The starting design is an antibody Fv that sits across a loop and adjoining helix of a response regulator from Hyphomicrobium.

Target: MTGSDTKNPSPATVLIVEDSVLVRLAIAAYLRDCGYRVIEAASSDEGLIVLQQSATMIDILFSDADVAGALDAFSLCQWSRKNRPKTKIVMAASPKGAAVAAGKLCEEGPYLAKPYEPQAVEDYIRRLLAVQNIEESS

Starting design: VH: EVQLQQSGAELVRPGSSVKISCKGSGYTFTSYSMNWVKQRPGQGLEWIGQIFPQADITNYNGKFKGKATLTADKSSSTAYMQLSSLTSEDSAVYFCASTNYRLDFAIGFWGQGTSVTVSS VL: DIVLTQSPASLTVSLGQRATISCRASESVNVKDYSRLHWYQQKPGQPPKLLIYRASTLYSGIPARFSGSGSRTDFTLTINPVEADDVATYYCQQYSYSRITFGGGTKLEIK

Here is the predicted structure of the unmutated complex.
Amino acid sequence: MTGSDTKNPSPATVLIVEDSVLVRLAIAAYLRDCGYRVIEAASSDEGLIVLQQSATMIDILFSDADVAGALDAFSLCQWSRKNRPKTKIVMAASPKGAAVAAGKLCEEGPYLAKPYEPQAVEDYIRRLLAVQNIEESS
Amino acid sequence: EVQLQQSGAELVRPGSSVKISCKGSGYTFTSYSMNWVKQRPGQGLEWIGQIFPQADITNYNGKFKGKATLTADKSSSTAYMQLSSLTSEDSAVYFCASTNYRLDFAIGFWGQGTSVTVSS
Amino acid sequence: DIVLTQSPASLTVSLGQRATISCRASESVNVKDYSRLHWYQQKPGQPPKLLIYRASTLYSGIPARFSGSGSRTDFTLTINPVEADDVATYYCQQYSYSRITFGGGTKLEIK
């Protein structure tokens, strides 16, 4: 590789750890629409495997606070803080909290500089809340 | 059948260290967290800490930081707890105890206990 | 850490009667729509034995005369009817933030 320091930056990579298929797909789709690279994990154990792969930098660990796995979500996050200190950690305790956190990440943007349209965030959060209401009514 | 087999009783001097083992069998050792629990004679249960053997992730009760060190050997399915700088307050029965995520992190399996007596 | 306060510390009941043991948490132990609050029985010289997990779910092999109820911060273990084999100490346990705490225990005795 050349020694050029002016290459265009890659978008931030988000690892989502969420065992609810509907919530995980919705959050992942929303963040991808904002330009993030997204890797999905259905359990803390899968999330650990992804984080342990040294070839891929995970910029954001986006985890549900209650997710399946032999390793709990808080222990996964503690491992990440110790072993991947550059990875930001986002914890959500509910689908509604996850939607709010995803909206904030989209507002920040994957490149730090692009303004995010507030109406689009509100609309996306409303769709996520509709998914949550379906799960709660079932 | 799941079994947690602990090492035998220990009689030790103040200021020394002791290392207790807990061998798990009948389940996938790396799929569960291993916990350690202290019980002094006639007293209640006191959680010391846990280890997730797959990645050597440990969480400690703050009271036991610097007192207890948790390790695990995946190849032998054995968890260890070392107690350092022993005093009479460390005289107790120590249990290993496996948490099960299918039981919402209740303790499904307990070792038989290891008695540690610190005697001058 | 979440403090679990059990009451009473000791309880004496007659055979065939109802025993009620309380566990109060210093903050909610709920996760989504359920509580990470578990109950154990310990007889002298033995390790504890799981009775009830997730506040109200009876563990396999445990008699139906054991039951649990409650949510968030207030929980109850009920033994009805009490039998001679139930003489033991009972503990509640919670799991939050990768940490376990136990209640102080309730000793059950038979008149």

Antibody residues carry H: or L: and are numbered sequentially along each chain; unprefixed residues are the target's. All structures and binding outcomes here are computational estimates, with no measurement behind them.

The heavy chain covers Gly69 through Asp72 and reaches Ser75 and Trp79. CDR-L1 faces the acidic Asp64 and Asp66, while CDR-L3 meets Asp72, Phe74 and Ser75.

## H:Phe52

Methionine in place of H:Phe52, in CDR-H2, is predicted to diminish binding. The phenyl ring lies against Ala70 and Leu71, and a flexible chain may cover this hydrophobic patch less well. The variant cannot be placed reliably, so its contacts are unknown.

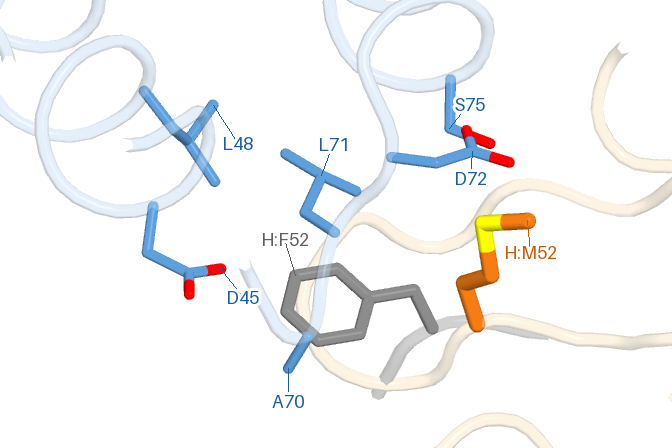
Methionine in place of H:Phe52 near Ala70 and Leu71, with the old side chain gray, the new one orange and target residues blue. Throughout, dashed lines are the polar contacts of just the one model drawn; a bond that most other predictions lack is treated as absent in the text.

## L:Arg36

With tyrosine in place of L:Arg36, the Fv is expected to be a weaker binder. This CDR-L1 arginine forms a salt bridge with Asp66, which neutral tyrosine cannot reproduce. That is a plausible cause, though the variant's pose is uncertain.

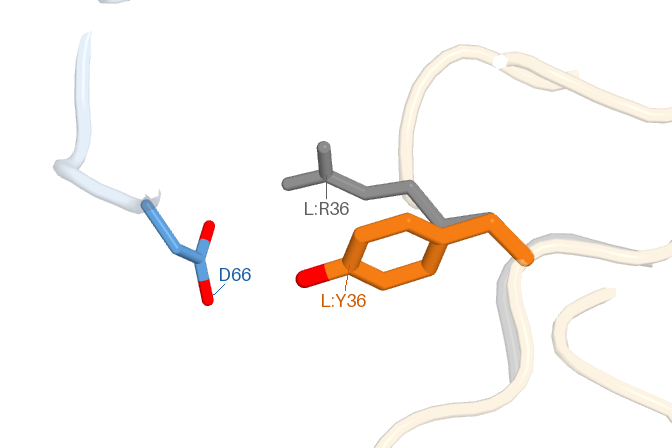
Tyrosine in place of L:Arg36 beside Asp66, overlaid on the earlier pose.

## L:Tyr95

Glutamine in place of L:Tyr95, in CDR-L3, is expected to hurt. The tyrosine both hydrogen-bonds to Asp72 and rests against it. Glutamine could donate a bond but lacks the ring's broad surface; again, no dependable pose emerges to test the idea.

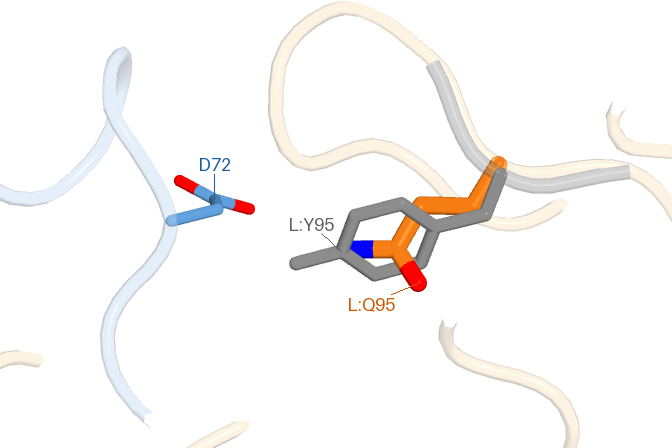
Glutamine in place of L:Tyr95 beside Asp72, overlaid on the earlier pose.

## H:Leu103

Glycine in place of H:Leu103 is predicted to boost binding, and this variant becomes the incumbent. The leucine has no persistent target contact, whereas glycine makes a main-chain hydrogen bond with Gly69's backbone, probably because CDR-H3 can now approach more closely.

The pose shifts: H:Gln54 bonds to Gln52, and H:Ala55 meets Leu48 and Trp79. H:Tyr101 leaves Gly69, while Asp66 loses its hydrogen bond to L:Tyr34 and its salt bridge to L:Arg36.

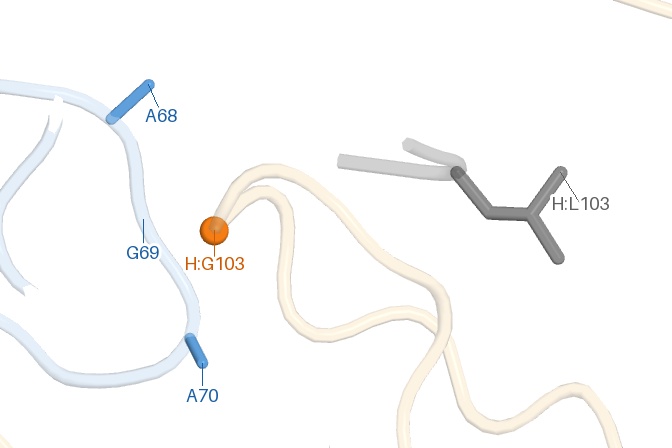
Glycine in place of H:Leu103 near Ala68, Gly69 and Ala70, with the old binder overlaid on the new pose.

## L:Ile100

Methionine in place of L:Ile100 is expected to help and is carried forward. Neither side chain makes lasting contact with the target from this CDR-L3 position, so the contacts leave the gain unexplained.

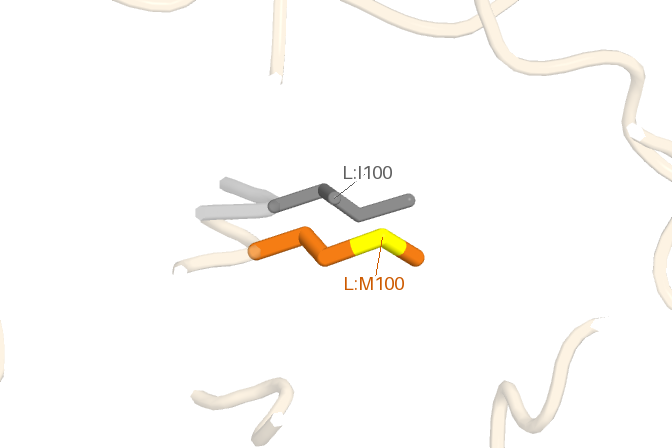
Methionine in place of L:Ile100, with no target residue near enough to draw.

## L:Arg36 again

Glutamate in place of L:Arg36 is predicted to diminish binding sharply. In the incumbent, arginine hydrogen-bonds to the backbone of Asp66 and Val67. Glutamate holds no steady contact, and H:Phe52 loses Ala70. Taken with the tyrosine variant, this suggests that the acidic loop favors a long, positive hydrogen-bond donor.

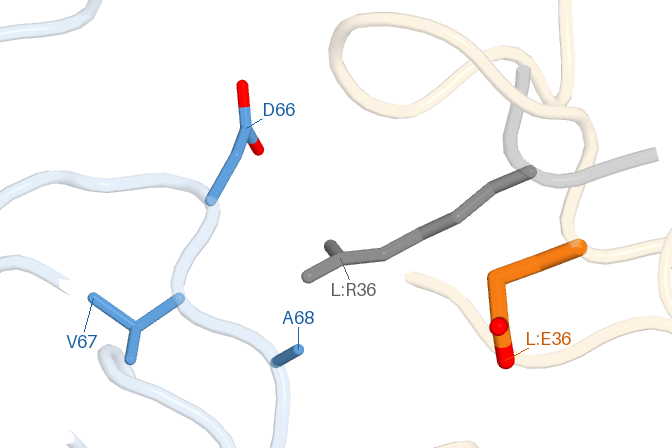
Glutamate in place of L:Arg36 near Asp66, Val67 and Ala68.

## H:Ala106

With glutamate in place of H:Ala106, the Fv is expected to be a stronger binder, giving a new incumbent. Neither residue engages the target steadily, so any effect is presumably indirect, perhaps through the shape of CDR-H3. H:Phe52 gains contact with Asp45, H:Ile57 with Leu71 and H:Phe105 with Ala68, while L:Ser98 loses a backbone bond to Asp72.

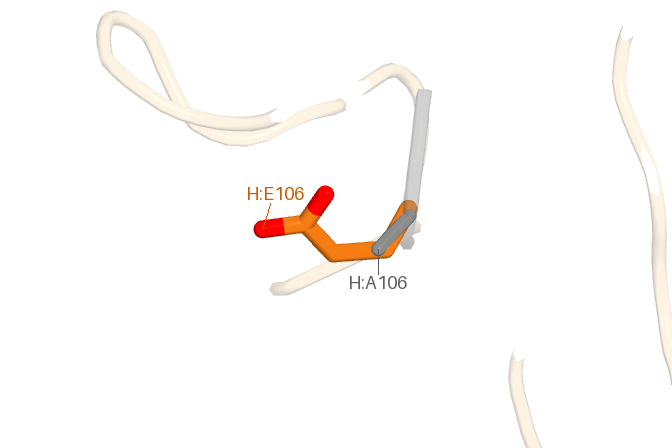
Glutamate in place of H:Ala106, with no target residue near enough to draw.

## H:Phe105

Glutamate in place of H:Phe105 is expected to hurt. This CDR-H3 ring spreads over Ala68, Gly69, Leu71 and Asp72; glutamate only grazes Gly69, Ala70 and Leu71. Lost packing and a negative charge near Asp72 probably both count.

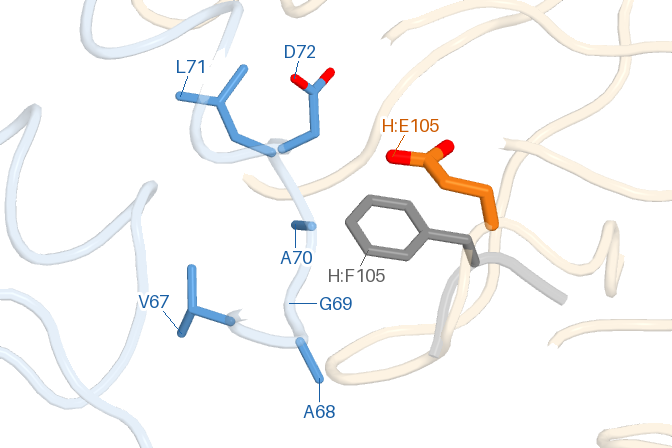
Glutamate in place of H:Phe105 along the loop from Val67 to Asp72.

## L:Tyr95 and L:Tyr97

Arginine in place of L:Tyr95, with glutamate in place of L:Tyr97, is expected to make a much weaker binder. Arginine trades the tyrosine's hydrogen bond and packing for a salt bridge to Asp72. Glutamate gives up L:Tyr97's contacts with Phe74, Lys96, Gly97 and Val100, and CDR-H2 loses contacts at Leu48 and Trp79. The salt bridge seems not to compensate for two missing rings, though neither substitution can be blamed alone.

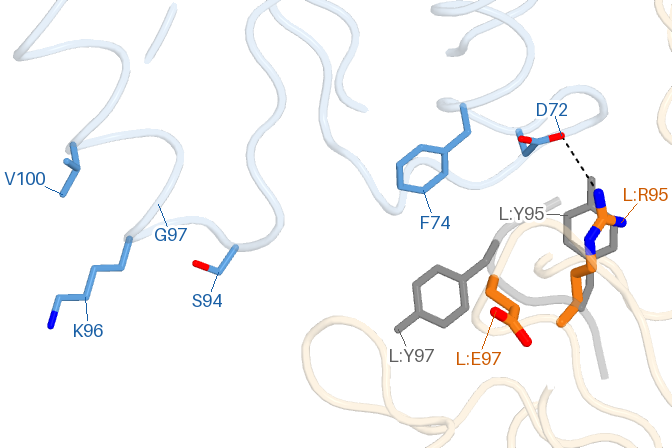
Arginine in place of L:Tyr95 and glutamate in place of L:Tyr97 near Asp72, Phe74 and Val100.

## L:Tyr97 and L:Ser98

Leucine in place of L:Tyr97, with arginine in place of L:Ser98, is predicted to diminish binding. Leucine merely brushes Phe74. Arginine replaces the serine's hydrogen bond to Asp72 with bonds to Ser75 and Gln78 and lies against Asp72 and Phe74, while H:Asn59 loses its bond to Ser75. Either the missing ring or the bulky arginine could be responsible.

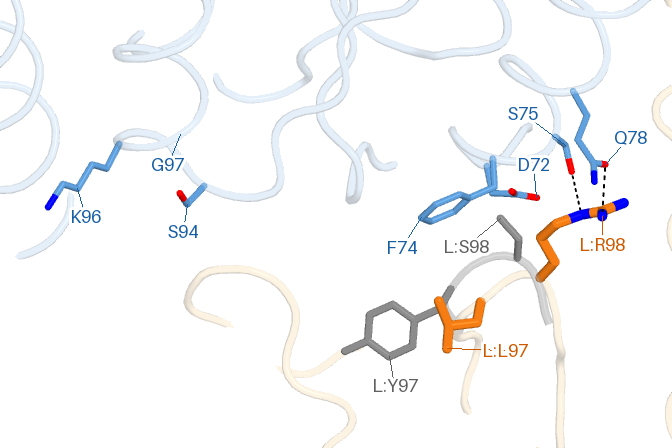
Leucine in place of L:Tyr97 and arginine in place of L:Ser98 near Asp72, Phe74, Ser75 and Gln78.

## L:Val31

Phenylalanine in place of L:Val31, in CDR-L1, is expected to hurt. Both side chains touch Asp66, so the extra bulk finds no new partner. H:Arg102 gains a salt bridge to Asp45, but H:Gly103 loses its bond to Gly69 and H:Ile57 leaves Leu71. The larger ring may be nudging the whole interface.

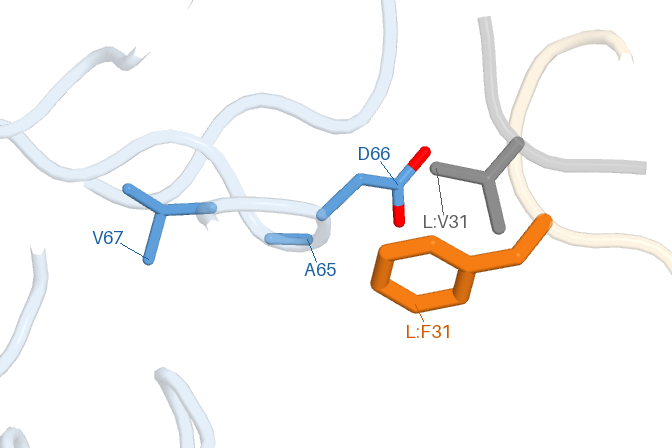
Phenylalanine in place of L:Val31 near Ala65, Asp66 and Val67.

## H:Phe105 again

Tyrosine in place of H:Phe105 is predicted to leave binding about the same, so phenylalanine stays. Tyrosine covers the same residues and adds hydrogen bonds to the backbone of Val67 and Leu71. The ring appears to be what matters; the new bonds may only repay the cost of stripping water from the hydroxyl.

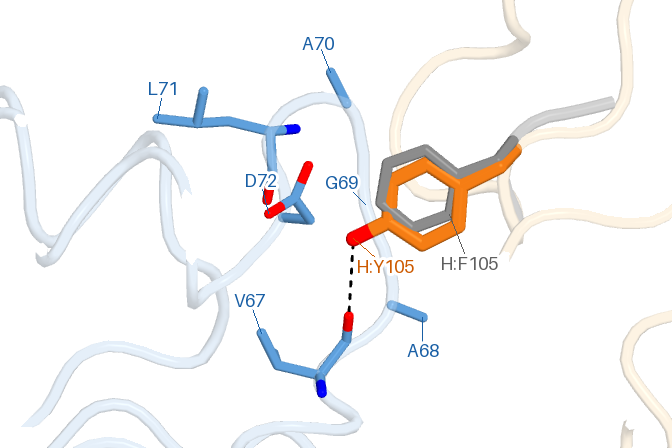
Tyrosine in place of H:Phe105 along the loop from Val67 to Asp72.

## H:Ser33 and L:Arg99

Tyrosine in place of both H:Ser33 and L:Arg99 is predicted to boost binding, and the pair is kept. In CDR-H1, serine scarcely reaches Ala70, whereas tyrosine lies against Leu71 and hydrogen-bonds to Asp72 and Ser75. The CDR-L3 tyrosine has no stable contact but removes a positive charge near Lys104. Either substitution could explain the gain.

Elsewhere, H:Tyr32 meets Ala70, and H:Arg102 pairs with Asp45 and touches Gly69. CDR-H2 gives up contacts with Asp45, Leu48 and Trp79.

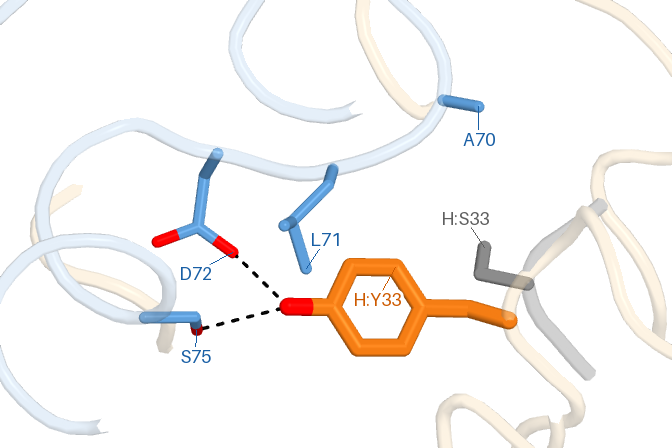
Tyrosine in place of H:Ser33 near Ala70, Leu71, Asp72 and Ser75.

## H:Asn59

Valine in place of H:Asn59, in CDR-H2, is expected to give a weaker binder. The amide hydrogen-bonds to Ser75, while nonpolar valine only skims Ser75 and Gln78. H:Arg102 also loses a salt bridge to Glu46, and H:Gly103 its bond to Gly69, suggesting that the asparagine helps seat the heavy chain.

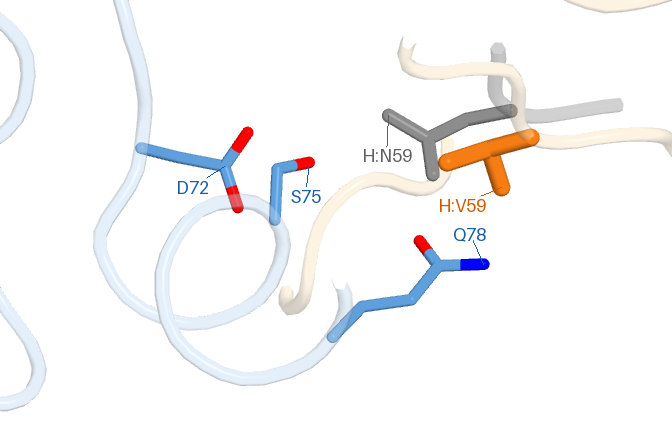
Valine in place of H:Asn59 near Asp72, Ser75 and Gln78.

## What the target wants

The best design carries H:Tyr33, H:Gly103, H:Glu106, L:Tyr99 and L:Met100. It has a confidently modelled interface and is expected to be a much stronger binder than the start.

Final design: VH: EVQLQQSGAELVRPGSSVKISCKGSGYTFTSYYMNWVKQRPGQGLEWIGQIFPQADITNYNGKFKGKATLTADKSSSTAYMQLSSLTSEDSAVYFCASTNYRGDFEIGFWGQGTSVTVSS VL: DIVLTQSPASLTVSLGQRATISCRASESVNVKDYSRLHWYQQKPGQPPKLLIYRASTLYSGIPARFSGSGSRTDFTLTINPVEADDVATYYCQQYSYSYMTFGGGTKLEIK

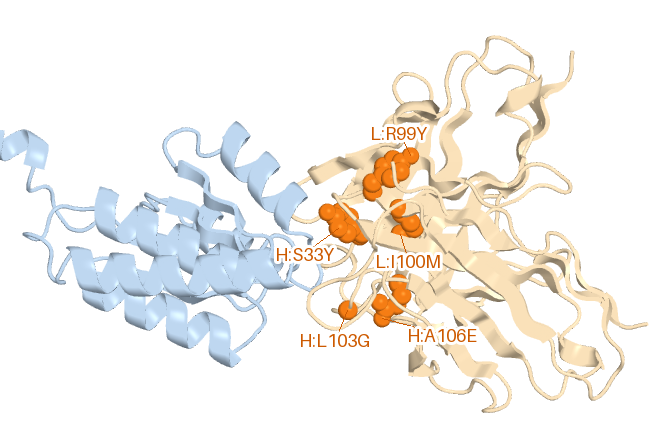
The final complex, with the target pale blue, the binder pale orange and substituted side chains as orange spheres.

The predictions favor aromatic cover from Gly69 to Phe74: H:Phe52 and either phenylalanine or tyrosine at H:105, plus L:Tyr95 and, on evidence from paired substitutions, H:Tyr33 and L:Tyr97. Glycine at H:103 suits the close approach to Gly69, and neutral polar groups such as H:Asn59 and L:Ser98 serve Ser75 and Asp72.

Positive side chains suit the acidic flanks: L:Lys32 at Glu18, Asp19 and Asp64, L:Arg36 at the Asp66–Val67 backbone, and H:Arg102 at Asp45 and Glu46. The predictions disfavor glutamate facing the acidic loop, extra bulk at L:31, and trading interface rings for nonaromatic side chains, even when the variant gains new polar contacts.